Client: The site on this target poses a mixed chemical problem. A greasy helical patch (Leu54, Trp55, Val59) sits beside polar strand and loop residues, with acids such as Asp21, Asp39 and Glu43 close by. A small helical binder has to bury oily side chains there without leaving polar groups or charges unsatisfied. The target is a HicB family antitoxin of a type II toxin-antitoxin system, from Aphanizomenonaceae; the sequence may be one domain of it.
Target sequence: MLSLEYYLSLKYPMSIYPEEDGGYTVMIPDLPGCMIQGDNLEEAIENINEARELWIETVYCSGKQQIHTKTYQRWFSLDMRKLAINQALSKRNEVELIKDENTGLKMENERLKIEVEKLRMEMVYKRS
Starting binder, the first parent: MPNLSPEVVEENLKMLARGEIPEEFKKMRKLSPETQFELFKIYGKTPEGKRWFLAFGISRYLQQ

Folding the sequences together gives this model.
């Protein structure tokens, strides 16, 4: 179906971490466990490219796990402003969901209050 | 915490070059992520350590 060459051609985002003790850690978050060290940035990029190829070959040939396919092109096709807006909208939607749930709970509490008072009034009439 | 003295690190690197697994590495999955990362920073500066940590990461992923 999808070939090894297809996966080897994919462009994955990389995370680069300059280390205080010198050198660089580079990882590919979409390929779990694919990370390396290098003494300088040029070496680190060479090392992560080698690690990416070995990671992909090993996982592909194993047949035991899927290889992530679609994140680089979709993520980098977005304007950085649009990405920030989408993240803010996600937080606002989460807040709106909490507000909607709270409103529903308040309405249910009010309904229950009315029912309890109704039952209390019925109990008073039966005693009298 | 694993022993990080230069003498122990050097002996562990010689073991890795021979294809042997240091005792501290046999427990790697049980160490905290922070401890694992500290070992990665030390041992990952060498060819033997790079290969071991890459294989460890792949193996962990394949076992999910």
């Amino acid at each position: 179906m999808l070939s090894l060459e297809y996966y080897l051609s994919l462009k994955y985002p990389m995370s680069i971490y300059p280390e205080e003790d010198g050198g660089y850690t580079v990882m590919i978050p979409d390929l779990p466990g694919c990370m390396i060290q290098g003494d300088n940035l040029e070496e680190a990029i060479e090392n992560i490219n080698e690690a990416r190829e070995l990671w992909i070959e090993t996982v592909y040939c194993s047949g035991k796990q899927q290889i992530h396919t679609k994140t680089y092109q979709r993520w980098f096709s977005l304007d950085m402003r649009k990405l920030a807006i989408n993240q803010a909208l996600s937080k606002r939607n989460e807040v709106e969901l909490i507000k909607d749930e709270n409103t529903g709970l308040k309405m249910e509490n009010e309904r229950l209050k009315i029912e309890v008072e109704k039952l209390r009034m019925e109990m008073v009439y039966k005693r009298s | 915490m694993p022993n990080l003295s230069p003498e122990v690190v050097e002996e562990n690197l010689k073991m890795l070059a021979r294809g042997e697994i240091p005792e501290e590495f046999k427990k790697m999955r049980k160490l905290s992520p922070e401890t694992q990362f500290e070992l990665f920073k030390i041992y990952g500066k060498t060819p033997e350590g790079k290969r071991w940590f890459l294989a460890f990461g792949i193996s962990r992923y394949l076992q999910q």

Consultant: One caution first: the structures and the effects on binding are all computed by a prediction model, not measured, and real binding may differ. In the starting model, the binder's third helix lays Phe37 and Phe40 against the target's strands, while its fourth helix runs along the target's helical patch.

Client: Start with Y61L. Tyr61, near the end of the binder's last helix, lies against target Pro32, Trp55, Val59 and Gln65. Its backbone hydrogen-bonds to Gln65, and its side chain to the backbone of Gln66. Would Y61L leave the binder binding the target any differently from the parent?

Consultant: Yes, much more weakly, by prediction. The parent stays as it is. With Leu61 the model no longer settles on a believable placement, so there are no new contacts to read. A likely reason is that leucine is still oily but has neither the aromatic ring nor the hydroxyl.

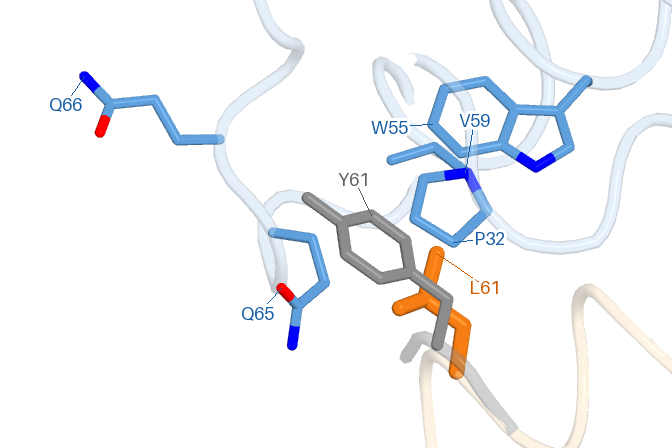
Close-up of Y61L, with the old side chain in gray, the new one in orange and target residues Pro32, Trp55, Val59, Gln65 and Gln66 in blue. Each close-up shows one of several predicted models, with close polar atoms joined by dashes; only those that persist from model to model count as bonds in the text.

Client: Next, K50R, in the fourth helix. Lys50 forms a salt bridge with target Glu43. In what direction, if any, would the substitution move binding?

Consultant: Upward, plainly, in the predictions, so K50R is carried forward into the parent. Arg50 now rests against target Asn47, and the binder's Lys41 gains contact and a salt bridge with target Glu19. Arginine keeps the positive charge, which probably suits this acidic neighbourhood, though these contacts don't show why it beats lysine.

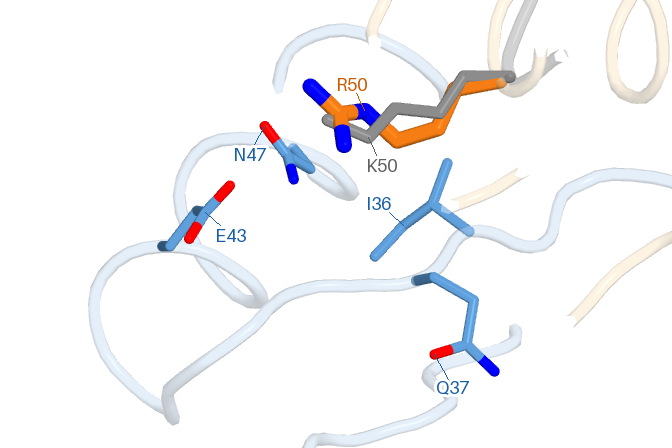
Close-up of K50R, with target residues Ile36, Gln37, Glu43 and Asn47.

Client: Back to position 61, on the new parent: Y61N. Tyr61 has the same contacts as before. Categorise it: affinity-enhancing, affinity-reducing or affinity-neutral?

Consultant: Affinity-reducing, with a large predicted loss; the parent is unchanged. Again the modelled complex has no trustworthy arrangement. Asparagine is polar but small and not aromatic, so it probably can't replace tyrosine's cover over the greasy patch.

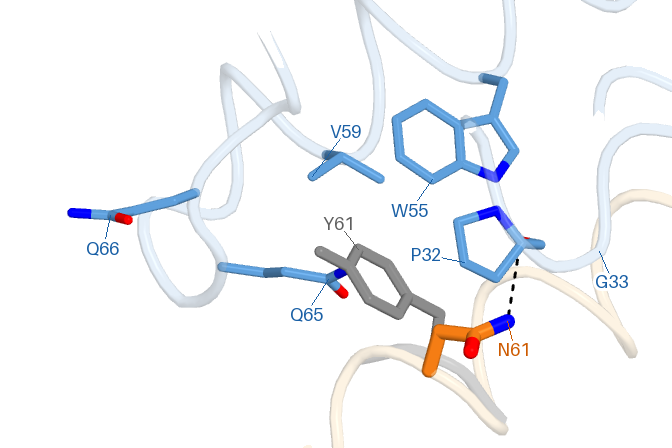
Close-up of Y61N, with target residues Pro32, Gly33, Trp55, Val59, Gln65 and Gln66.

Client: Then R18K, at the end of the first helix, where Arg18 has no lasting contact with the target. Estimate whether it improves, impairs or maintains binding.

Consultant: It likely maintains binding, and the parent stays. Lys18 also makes no lasting contact. The swap keeps the positive charge at a position the target doesn't appear to feel.

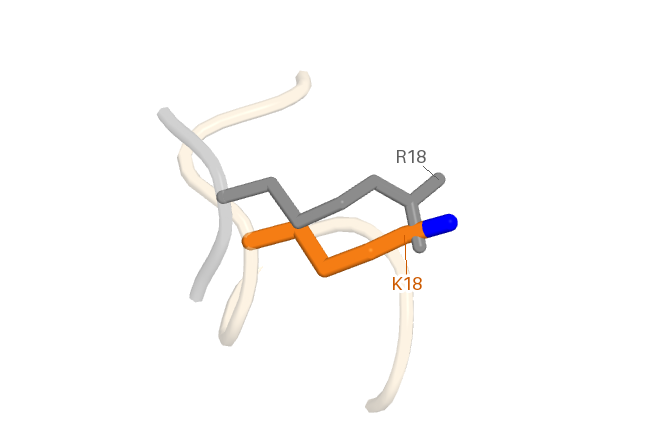
Close-up of R18K, where no target residue is near enough to be drawn.

Client: What about L54Y, in the middle of the fourth helix? The binder's Leu54 nestles against target Ala51 and Leu54. Does the variant disrupt the binder's association with the target?

Consultant: Yes, association is predicted to be badly disrupted, and the parent is kept. No dependable placement emerges with Tyr54. Tyrosine is bulkier and carries a hydroxyl, so it probably fits poorly where leucine met small, oily neighbours.

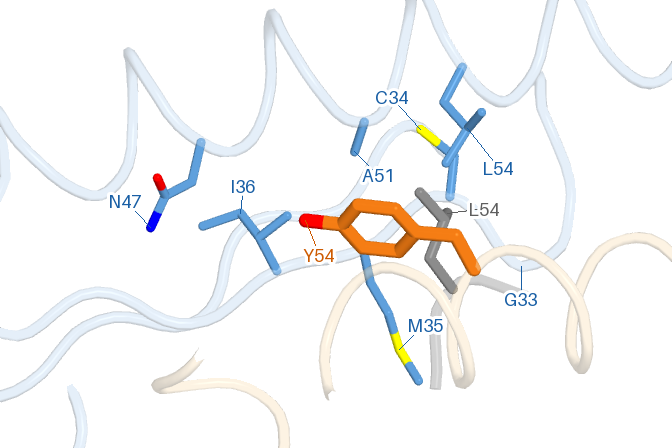
Close-up of L54Y, with target residues Gly33, Cys34, Met35, Ile36, Asn47, Ala51 and Leu54.

Client: Now three substitutions together: V9F/N12H/Y61F. Val9 and Asn12, in the first helix, have no lasting target contact; Tyr61 has the contacts already described. Would this variant bind any differently from the parent?

Consultant: Yes, much more strongly, by prediction. All three are carried forward. Phe9 just grazes target Leu54, and His12 touches nothing. Phe61 keeps tyrosine's neighbours and the backbone bond to Gln65, but loses the side-chain bond to Gln66. The binder also shifts: Ala17 gains a backbone bond to target Ser62, and Arg50 now bonds to the backbone of Gln37. The gain belongs to the set, since nothing here separates the three. It does suggest that the hydroxyl at 61 is dispensable in this setting.

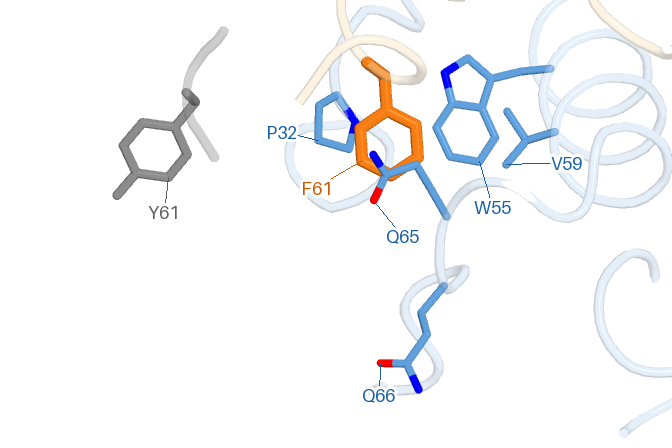
Close-up of Y61F from the triple variant, with the old binder laid onto the new pose and target residues Pro32, Trp55, Val59, Gln65 and Gln66.

Client: On that parent, P2A/K27E/R29K. Pro2 is in the leading loop, Lys27 and Arg29 in the second helix, and none has a lasting target contact. In what direction, if any, would binding move?

Consultant: No direction; it is predicted to stay put, and so does the parent. The new residues don't reach the target either. The pose shifts, and Arg50 trades its contacts with Gln37 and Asp39 for Asn47 and target Glu50. Arg50 seems able to change partners at little cost.

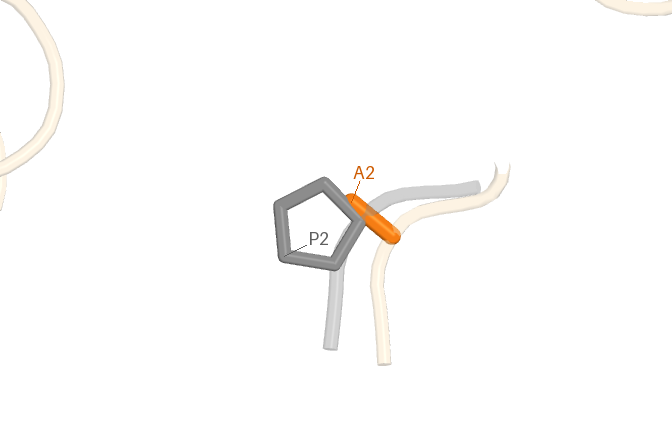
Close-up of P2A from the triple variant, where no target residue is near enough to be drawn.

Client: F53W, in the fourth helix? Phe53 has no lasting contact. Affinity-enhancing, affinity-reducing or affinity-neutral?

Consultant: Affinity-neutral, as modelled; the parent remains. Trp53 only brushes target Met35. One aromatic replaces another at the margin, which probably adds little.

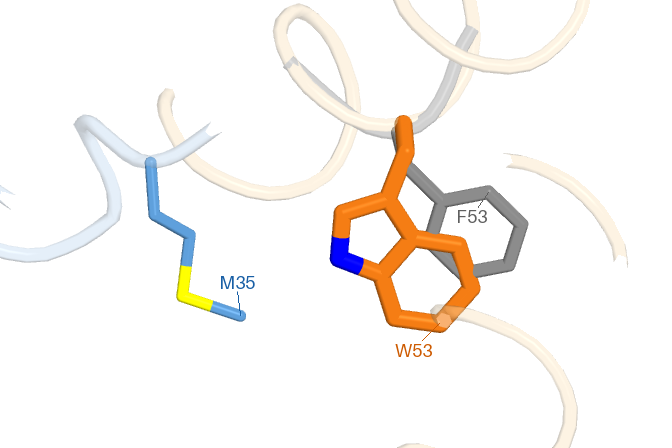
Close-up of F53W, with target residue Met35.

Client: Another trio: L16G/E34G/F61I. Leu16, in the first helix, lightly meets target Thr58 and Ser62. Glu34, in the third, touches nothing. Phe61 covers Pro32, Trp55, Val59 and Gln65 and keeps its backbone bond to Gln65. Does the set improve, impair or maintain binding?

Consultant: It likely impairs binding severely, so the parent is kept. Ile61 holds Pro32, Gln65 and the backbone bond but gives up Trp55 and Val59. Gly16 has only a faint contact with Lys64, and Gly34 has none. Losing the ring at 61 may contribute, but the three can't be separated.

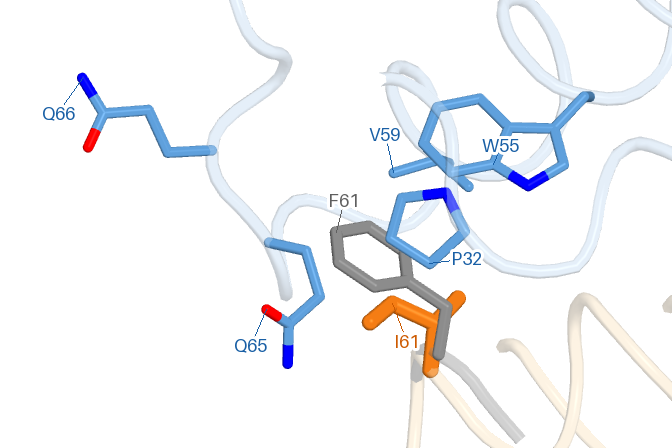
Close-up of F61I from the triple variant, with target residues Pro32, Trp55, Val59, Gln65 and Gln66.

Client: L54A returns to the fourth helix, where the binder's Leu54 still covers target Ala51 and Leu54. Does it disrupt association?

Consultant: Yes, association is predicted to be plainly disrupted; the parent stands. Ala54 keeps only a slight touch on target Leu54. Phe9 and Leu13 move against that same residue, apparently without making up the loss. Alanine is probably too small to fill the space.

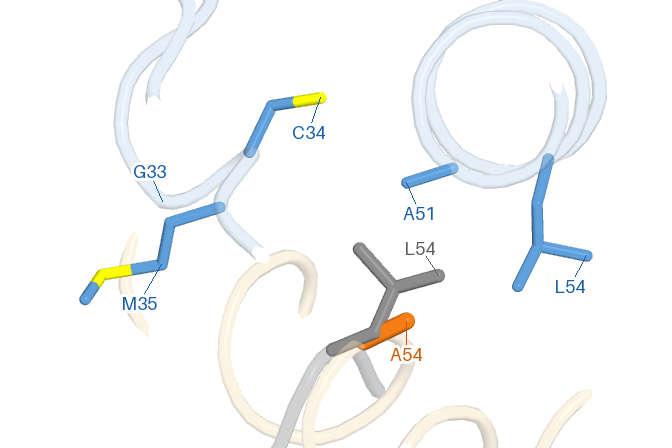
Close-up of L54A, with target residues Gly33, Cys34, Met35, Ala51 and Leu54.

Client: L16Y, on its own? Leu16 has only light contact with target Thr58 and Ser62. Would binding differ from the parent's?

Consultant: Yes, much more weakly, by prediction, and the parent is unchanged. Tyr16 skims Lys64 instead, the pose shifts, and the Ala17 bond to Ser62 disappears. The binder's Glu38 also comes near target Asp21, like charge facing like. The added bulk at 16 probably upsets how the first helix sits.

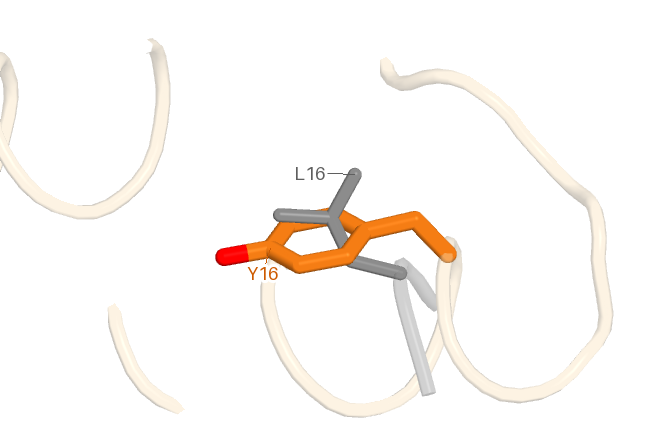
Close-up of L16Y, with the old binder laid onto the new pose and no target residue near enough to be drawn.

Client: P2A/L31Y/Y43H changes two loop residues and Tyr43 in the third helix, none with a lasting target contact. Which way, if any, does binding move?

Consultant: No direction; the prediction holds level, and the parent stays. Ala2, Tyr31 and His43 gain no lasting contact, which fits positions outside the interface.

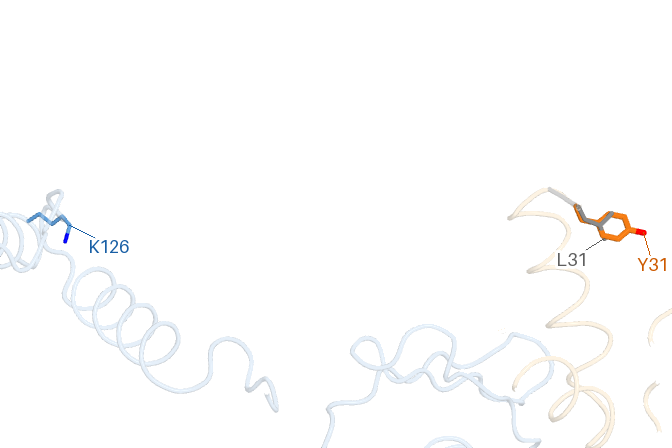
Close-up of L31Y from the triple variant, with target residue Lys126.

Client: E38I, in the third helix, replaces an acid that has no lasting target contact. How would you categorise it?

Consultant: Affinity-reducing, and strongly so in the model; the parent is retained. Ile38 makes no lasting contact either, but the pose shifts and the bonds from Ala17 to Ser62 and Lys45 to Asp21 are lost. The contacts don't explain why one side chain that touches nothing should matter so much.

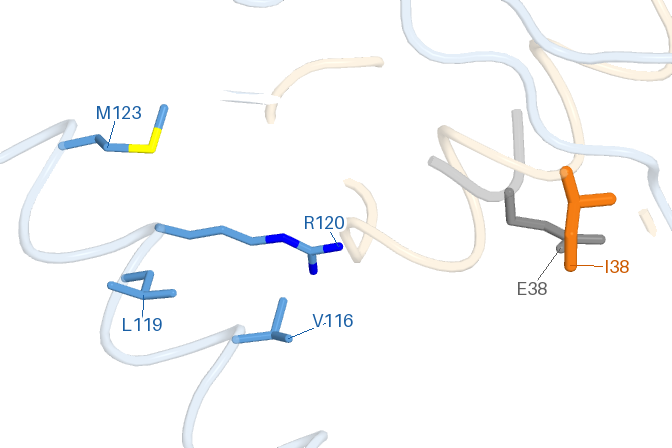
Close-up of E38I, with target residues Val116, Leu119, Arg120 and Met123.

Client: F9I tests the first helix. Phe9 only grazes target Leu54. Improve, impair or maintain?

Consultant: It likely impairs binding, by a large margin, so Phe9 stays in the parent. Ile9 loses even that light touch, the pose shifts, and Arg50 gives up Gln37. Isoleucine is oily but lacks the ring, so an aromatic side chain probably helps here beyond its few direct contacts.

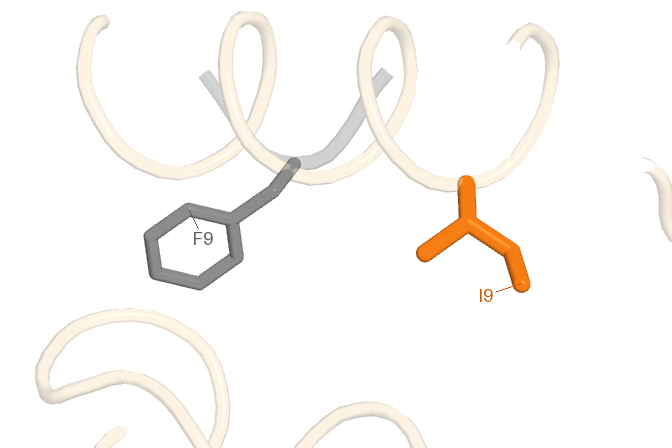
Close-up of F9I, with the old binder laid onto the new pose and no target residue near enough to be drawn.

Client: V8E/I21V/F53W covers the first helix, a loop and the fourth helix, all without lasting contact. Does it disrupt association?

Consultant: No, association is predicted to be unaffected, and the parent is kept. None of the new side chains gains a lasting contact. The pose shifts and loses both the Ala17 bond to Ser62 and Arg50's hold on Gln37, while Phe9 and Leu13 settle against target Leu54. Losing those polar contacts therefore needn't be costly.

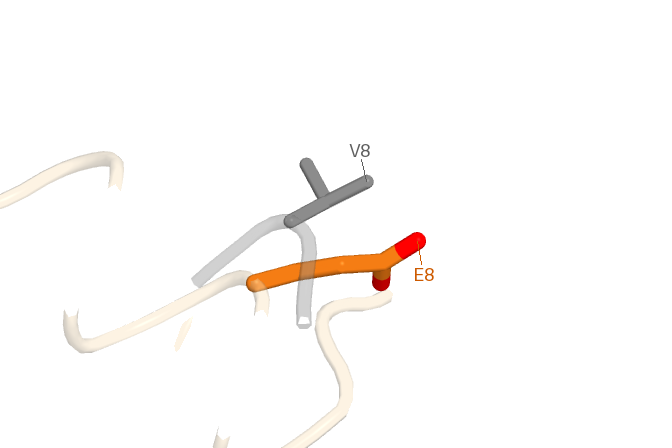
Close-up of V8E from the triple variant, with the old binder laid onto the new pose and no target residue near enough to be drawn.

Client: E38Q/L62F/Q64T? Glu38 touches nothing lasting, Leu62 in the last helix lies against target Val59 and Ser62, and the backbone of Gln64, in the closing loop, bonds to Gln65. Would the variant bind differently?

Consultant: Yes, far more weakly, as predicted; the parent stands. Phe62 reaches Trp55, Val59 and Gln65, but Thr64 loses the bond to Gln65, and Gln38 touches nothing. More aromatic contact evidently doesn't rescue the set, and the blame can't be divided.

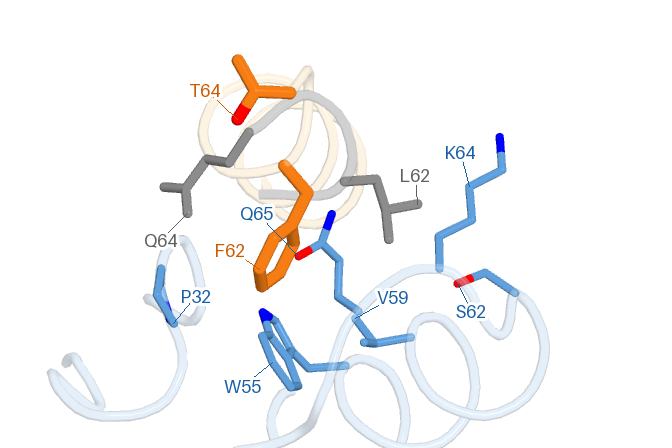
Close-up of L62F and Q64T from the triple variant, with target residues Pro32, Trp55, Val59, Ser62, Lys64 and Gln65.

Client: Which design is best overall, then?

Consultant: The parent carrying V9F/N12H/K50R/Y61F, predicted to bind far better than the starting binder.
Final binder: MPNLSPEVFEEHLKMLARGEIPEEFKKMRKLSPETQFELFKIYGKTPEGRRWFLAFGISRFLQQ

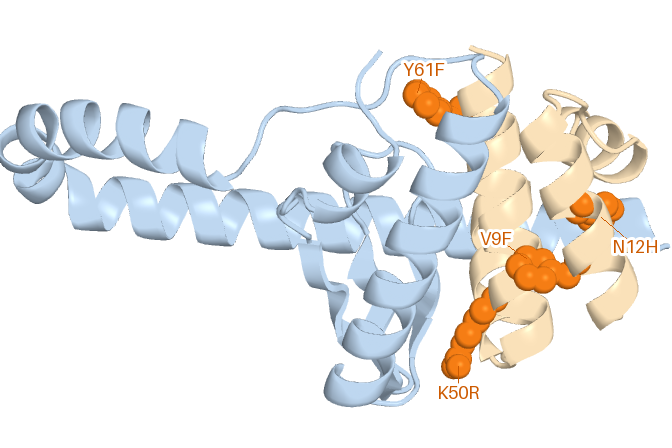
The whole final complex, with the target in pale blue, the binder in pale orange and the side chains that differ from the start as orange spheres.

Client: What does this target want from a binder?

Consultant: The predictions favor an aromatic residue at 61, over Pro32, Trp55 and Val59. Tyrosine and phenylalanine both serve; leucine and asparagine fail there, and isoleucine does so within a set. Position 54 wants leucine, since alanine is too small and tyrosine unsuitable. Keep Leu16 as well: tyrosine is harmful, and glycine appears in a losing set. Phenylalanine at 9 is favored over isoleucine.

At 50, arginine is favored over lysine, facing Glu43, Asp39 and the backbone of Gln37. Phe40, against Thr25, Met35 and Gln37, and Ile58, against Trp55 and Thr58, also line the modelled interface, but no substitution tests them. Keep Glu38 despite its lack of contact: isoleucine is harmful, and glutamine is unproven because it came in a losing set. Leave Leu62 and Gln64 alone too, with the same doubt.

Avoid trading the ring at 61 for an aliphatic or small polar side chain, or changing the size of the one at 54. Positions 2, 18 and 53 tolerate the changes tried, so they offer freedom but no predicted gain.